Student: The target is a bacterial DUF5615 domain-containing protein, with this sequence: MTIRLYLDEDVRPLLATVLRSRGYDVLTAAEAGRTGEPDLNQLEYAASEGRAFVTHNIRDFQRLAKEYGQQGLRHGGIVFAPQMPFKDLLRLTLRMLSQVGEEAFQDRVEWLTRFHG

The starting nanobody is: EVQLQESGGGLVQAGGSLRLSCAASGSNVRLYDAGWYRQAPGKQREVVAVIDNDEFTLYVDSVKGRFTISRDNAKNTVYLQMNSLKPEDTAVYYCNVIPKRSRYKFEWGKGTLVTVSS

Predicted structure:
């Protein structure tokens, strides 16, 4: 199965628009009605849905990912995306989606930039 | 809150052209990313074209080479130039401004009807 995504509120909604037009399953924090909720609640929601969580907020979610692992909690994967031009964000996200399946991505924590080639 | 006004639709013969405009207004309006969408009778609204803040564009396959999205940031306006129109392009066309963050949702406007006759 292809990775299903949950986009943090700081990730451009244009990414969701384009990925859906390509047939991918993408949900945003705004669409889930969760804009403004604490970072932990966002990760918990993504995990409960089996979705990989995509965020630009690397520092806070690195800390949360460590805490998750220490508590033995499961998640659908976490993707750290540095700020970058939309064209690159899209290209790397599409590459990740083509290279890794949903089952293999469970509990993984990855930098999006690892998928550049 | 952002208000959207689509215009430029009408009845046109197959092979013809139309230029749609979308003016965005309201407090805190800043044109960042934008898109054009369409909804044919009995179908779901679908994306037609998008343009990002750096003017990178993407199109659905059915309109590539025929439609061109563009923007005028000074006027907070997005355009869709539609050439070589076909009857299957008949739909209500909507625009949307896609914010940098996903916090804000825009209400869809009334759209502008494009009817392409054979």
């Amino acid at each position: 199965m292809t990775i299903r995504l949950y986009l943090d509120e700081d990730v451009r909604p244009l990414l969701a628009t384009v990925l859906r037009s390509r047939g991918y399953d993408v949900l945003t924090a705004a669409e889930a009605g969760r804009t403004g909720e604490p970072d932990l609640n966002q990760l918990e929601y993504a995990a409960s849905e089996g979705r990989a969580f995509v965020t630009h907020n690397i520092r806070d979610f690195q800390r949360l990912a460590k805490e998750y692992g220490q508590q033995g909690l499961r998640h659908g994967g976490i993707v750290f995306a540095p700020q970058m031009p939309f064209k690159d964000l899209l290209r790397l996200t599409l590459r990740m989606l083509s290279q890794v399946g949903e089952e293999a991505f469970q509990d993984r924590v990855e930098w999006l930039t690892r998928f550049h080639g | 809150e952002v208000q959207l006004q689509e215009s430029g639709g009408g009845l046109v013969q197959a092979g013809g052209s139309l230029r749609l405009s979308c003016a965005a207004s309201g407090s805190n309006v800043r044109l960042y990313d934008a898109g054009w969408y369409r909804q044919a009778p009995g179908k779901q609204r679908e994306v037609v074209a998008v343009i990002d803040n750096d003017e990178f564009t993407l199109y659905v396959d059915s309109v590539k080479g025929r439609f061109t999205i563009s923007r005028d940031n000074a006027k907070n306006t997005v355009y869709l130039q539609m050439n070589s129109l076909k009857p299957e392009d008949t739909a209500v066309y909507y625009c949307n401004v896609i914010p940098k963050r996903s916090r804000y949702k825009f209400e869809w406007g009334k759209g502008t009807l494009v009817t392409v006759s054979s």

Every structure and every effect on binding here comes from a computer prediction, not a measurement.

The first mutant is D52W, numbering straight along each chain. The binder's Asp52, in CDR2, rests against the target's Phe86. What happens?

Tutor: It is predicted to be very harmful, and the binder no longer has a reliable placement on the target. Tryptophan might seem a natural partner for phenylalanine, but it is probably too bulky for this spot.

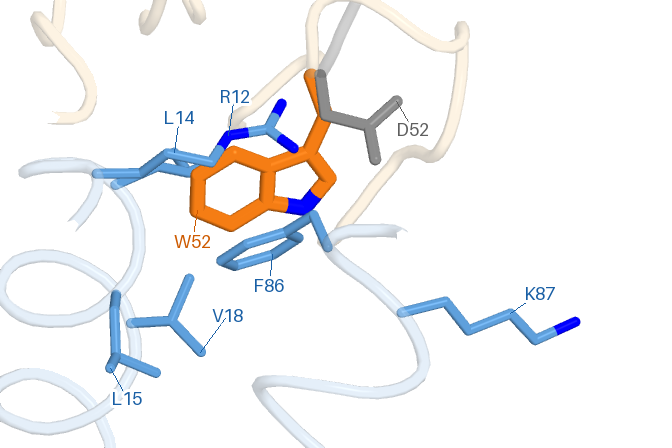
D52W overlaid on the earlier pose near target Leu14, Phe86 and Lys87, with the old side chain gray, the new one orange and target residues blue. Throughout, dashed lines are the polar contacts of just the one model drawn; the discussion ignores those that don't recur across predictions.

Student: What about S102H? Ser102, in CDR3, lies against the target's Glu9 and hydrogen-bonds to its backbone.

Tutor: It scores level with the baseline and is not kept. His102 has no steady partner, and the binder shifts. Its Ile98 leaves the target's Leu14, while its Tyr37, Asn53 and Phe106 gain contacts with target Thr17, Arg12 and Pro13, respectively. These may offset the losses.

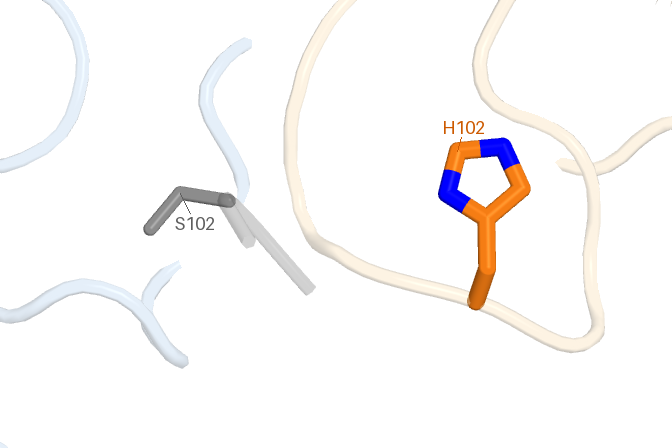
S102H with the old binder overlaid on the new pose, and no target residue close enough to draw.

Student: In CDR2, Phe56 sits against the target's Phe86 and Lys87. How does F56I fare?

Tutor: The predicted loss is large, and the binding geometry becomes uncertain. Isoleucine is hydrophobic too, but its shorter, branched side chain probably cannot replace a flat ring against Phe86 and the stem of Lys87.

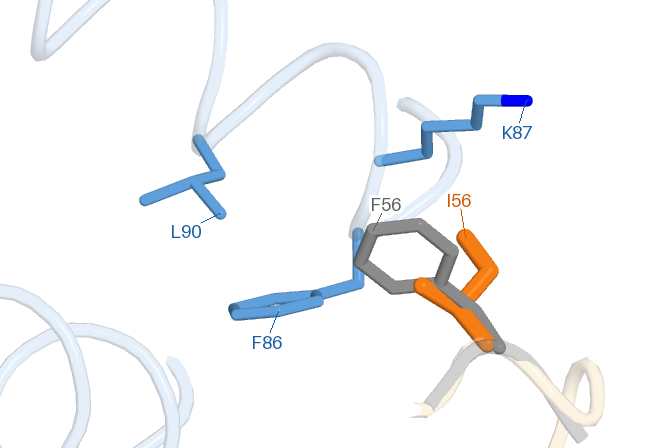
F56I overlaid on the earlier pose, beside target Phe86, Lys87 and Leu90.

Student: Asp33, in CDR1, forms a salt bridge with the target's Arg12 and touches its Leu14. What does D33Y do?

Tutor: It is predicted to destabilize the complex severely, leaving no dependable pose. Tyrosine gives up the charge pairing and probably crowds a site suited to a short side chain.

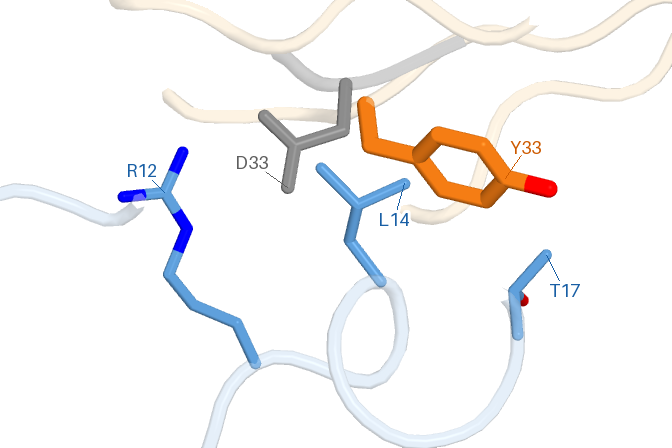
D33Y overlaid on the earlier pose, near target Arg12, Leu14 and Thr17.

Student: Its neighbor Tyr32 also leans on the target's Arg12. And Y32D?

Tutor: That mutant is predicted to bind more weakly. Asp32 makes no lasting contact. The binder's Asn53 gains a hydrogen bond to Arg12, but its Ser102 loses the backbone-to-backbone bond with target Glu9. The ring's broad contact with arginine seems worth more than another negative charge nearby.

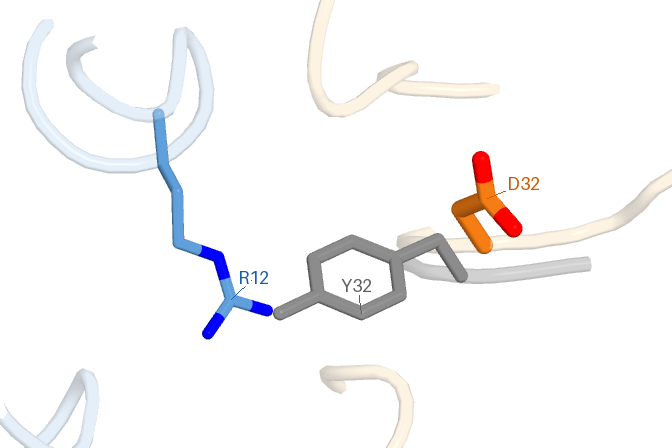
Y32D beside the target's Arg12.

Student: R103F changes Arg103 in CDR3, which touches the target's Thr35. Does it matter?

Tutor: It is predicted to be harmless but no improvement, so the baseline stays. Phe103 touches Thr35 as well, suggesting that this contact does not depend on charge.

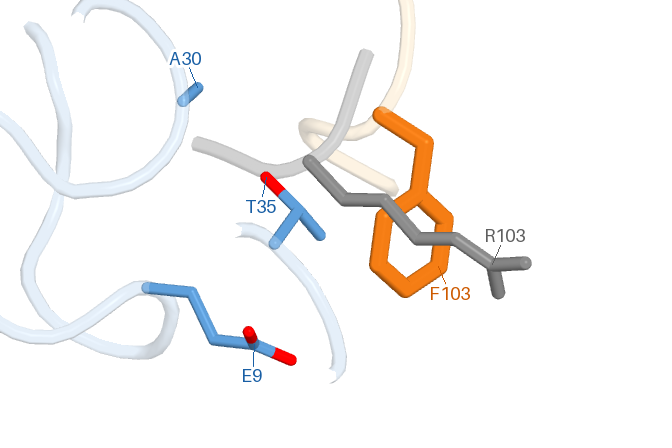
R103F with target Glu9, Ala30 and Thr35.

Student: Asp54, in CDR2, has no consistent contact with the target. What comes of D54E?

Tutor: It is predicted to be helpful and becomes the baseline. The longer Glu54 just grazes the target's Pro85. The binder's Asn53 gains a hydrogen bond to target Arg12, while its Ile98 leaves Leu14 and its Ser102 loses the backbone bond to Glu9. The contacts don't clearly explain the gain, since that Asn53 bond also appears in mutants that bring no improvement.

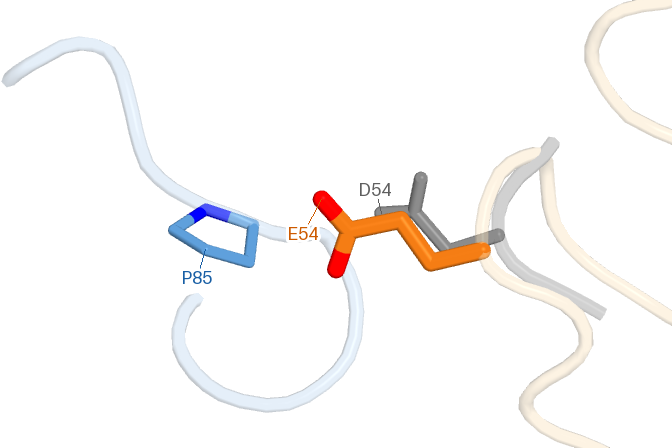
D54E beside the target's Pro85.

Student: With Glu54 in place, how about L58Y? Leu58, in CDR2, contacts the target's Val18.

Tutor: It is predicted to bind more tightly, so the baseline now carries D54E/L58Y. Tyr58 keeps the Val18 contact, reaches the target's Arg22 and hydrogen-bonds to its Ser21. The binder's Phe56 also picks up target Leu90. The larger ring probably helps by covering more of the helix that bears Val18.

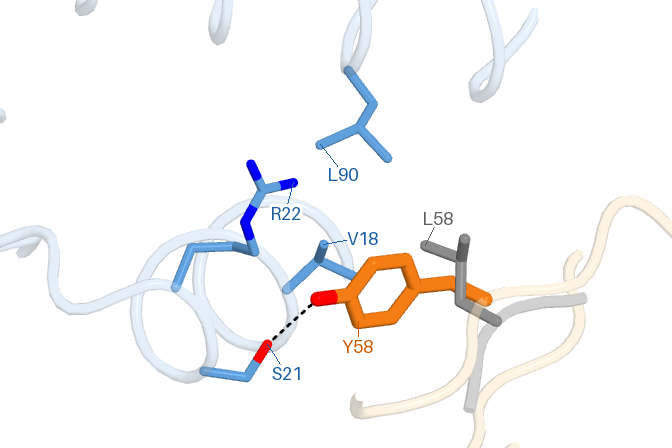
L58Y among target Val18, Ser21, Arg22 and Leu90.

Student: In this baseline, the binder's Ser102 has no stable partner on the target. What does S102P do?

Tutor: It scores below the baseline. Pro102 only brushes the target's Glu9, and two contacts that the baseline has acquired disappear: binder Tyr37's hydrogen bond to Thr17 and binder Tyr104's contact with Asp10. Histidine was tolerated here earlier, so proline's rigid backbone may be the trouble, reshaping CDR3.

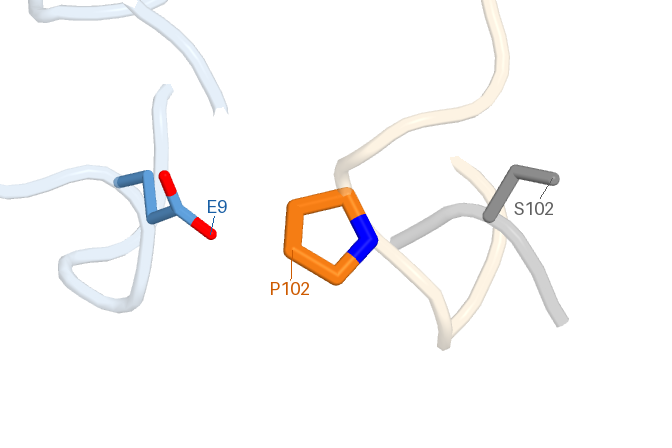
S102P near target Glu9, with the old binder overlaid on the new pose.

Student: What about Y104Q, at that CDR3 tyrosine lying against the target's Asp10?

Tutor: The result is a predicted loss. Gln104 finds no regular partner, and the binder's Phe106 comes away from the target's Pro13. The tyrosine ring may both supply contact surface and help hold the loop in place.

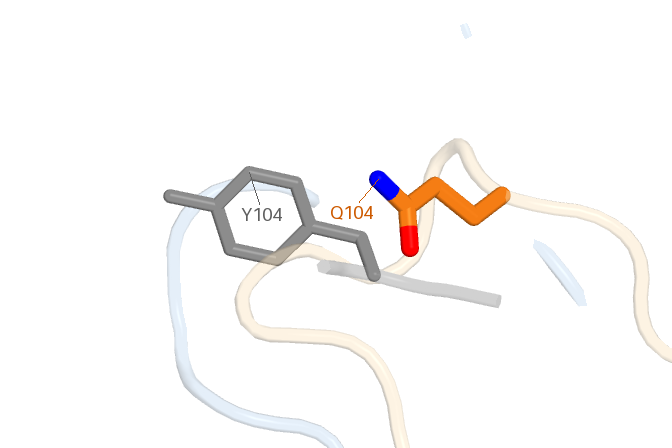
Y104Q with the old binder overlaid on the new pose, and no target residue near enough to show.

Student: Asn53, in CDR2, hydrogen-bonds to the target's Arg12. How does N53R turn out?

Tutor: It is predicted to be harmful. Arg53 holds no steady contact, the binder's Tyr32 leaves Arg12, and its Asp52 leaves target Phe86. A long, positive side chain beside the target's arginine probably unsettles its neighbors as well as costing the hydrogen bond.

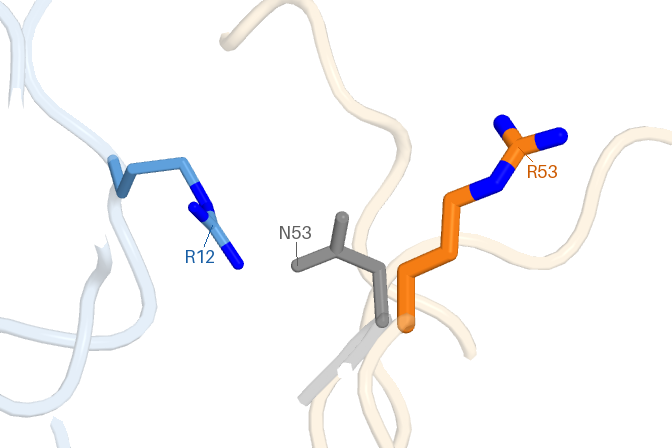
N53R beside the target's Arg12.

Student: D33E alters the binder aspartate that pairs with target Arg12 and touches Leu14. What is the prediction?

Tutor: It scores far below the baseline, with no trustworthy arrangement of the complex. Glutamate keeps the charge and adds just one methylene group. Taken with the tyrosine result, this suggests that the site needs aspartate's short reach, and that charge alone is not enough.

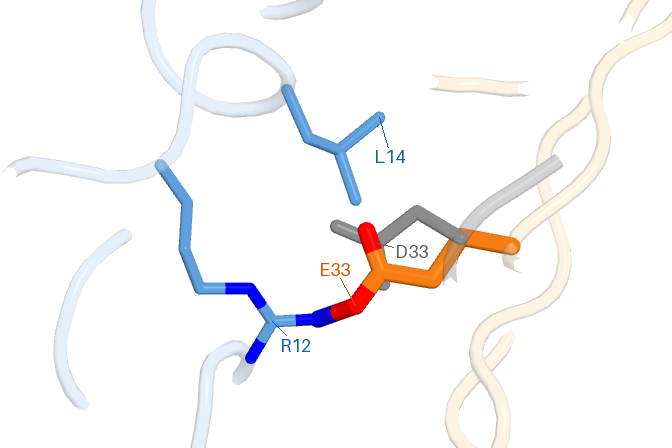
D33E with target Arg12 and Leu14.

Student: The binder's Phe56 now touches target Phe86, Lys87 and Leu90. What happens with F56R?

Tutor: It is predicted to bind much more weakly, and its placement is unresolved. Arginine would bring a positive charge to a largely hydrophobic patch, next to Lys87. Since isoleucine also fares badly, the aromatic ring is probably what suits this site.

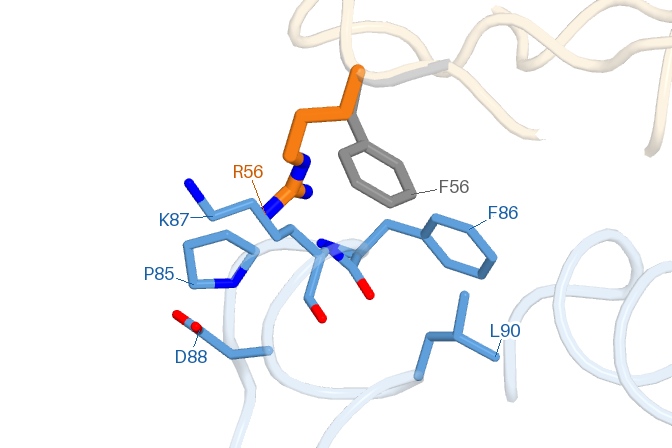
F56R overlaid on the earlier pose, near target residues including Phe86, Lys87 and Leu90.

Student: And Y58R? The binder's Tyr58 lies against target Val18 and Arg22 and hydrogen-bonds to Ser21.

Tutor: It is predicted to destabilize the complex greatly, and no convincing pose emerges. Arginine is likely a poorer cover for Val18 than either leucine or tyrosine, and the target's Arg22 may repel it.

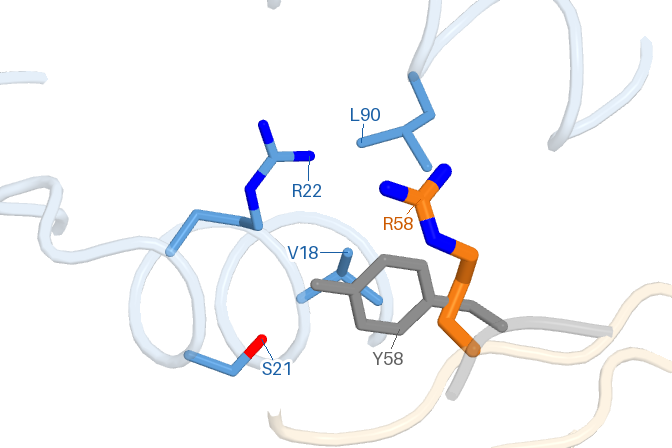
Y58R among target Val18, Ser21, Arg22 and Leu90.

Student: What does Y32K do to the binder's Tyr32, which rests on target Arg12?

Tutor: It scores below the baseline. Lys32 puts a positive charge close to Arg12, which is probably unfavorable. Aspartate also brings a predicted loss here, so the shared problem is likely the missing ring.

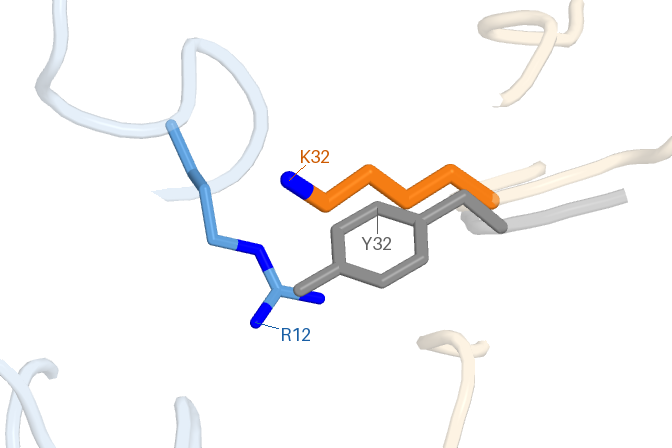
Y32K beside the target's Arg12.

Student: Y58F removes the binder hydroxyl that bonds to target Ser21, from the ring touching Val18 and Arg22. How does it compare?

Tutor: It is predicted to be about neutral, and the baseline keeps tyrosine. Phe58 retains the Val18 and Arg22 contacts without the hydrogen bond. That suggests the ring supplies most of the predicted advantage over leucine.

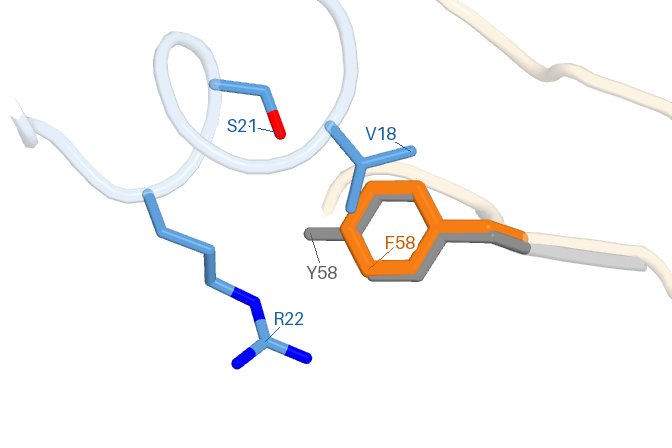
Y58F with target Val18, Ser21 and Arg22.

Student: Which design comes out best overall?

Tutor: D54E/L58Y, which scores far above the starting nanobody and has a confidently predicted interface. Its sequence is: EVQLQESGGGLVQAGGSLRLSCAASGSNVRLYDAGWYRQAPGKQREVVAVIDNEEFTYYVDSVKGRFTISRDNAKNTVYLQMNSLKPEDTAVYYCNVIPKRSRYKFEWGKGTLVTVSS

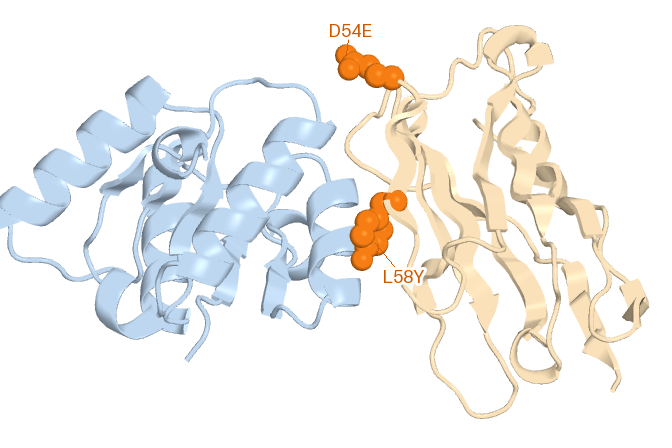
The whole final complex, with the target pale blue, the binder pale orange and the side chains changed by D54E/L58Y as orange spheres.

Student: So what does this target want from a binder?

Tutor: Around the target's Arg12, the predictions favor a short acid at binder position 33, the ring of Tyr32 and the hydrogen bond from Asn53. They also favor aromatic rings on the target's helices: Phe56 against Phe86, Lys87 and Leu90, and tyrosine or phenylalanine at 58 against Val18 and Arg22. Glutamate is preferred to aspartate at 54, for unclear reasons.

In CDR3, they favor keeping Tyr104 against the target's Asp10, while position 103 accepts either arginine or phenylalanine. The binder's Tyr37, Val47, Val50, Ile98 and Phe106 cover target Pro13, Leu14 and Thr17, though no edit tests them directly.

The predictions argue against tryptophan's bulk at 52, lengthening Asp33, proline at 102, and giving up the rings at 32, 56, 58 or 104. They also disfavor positive side chains facing the target's Arg12, Arg22 or Lys87.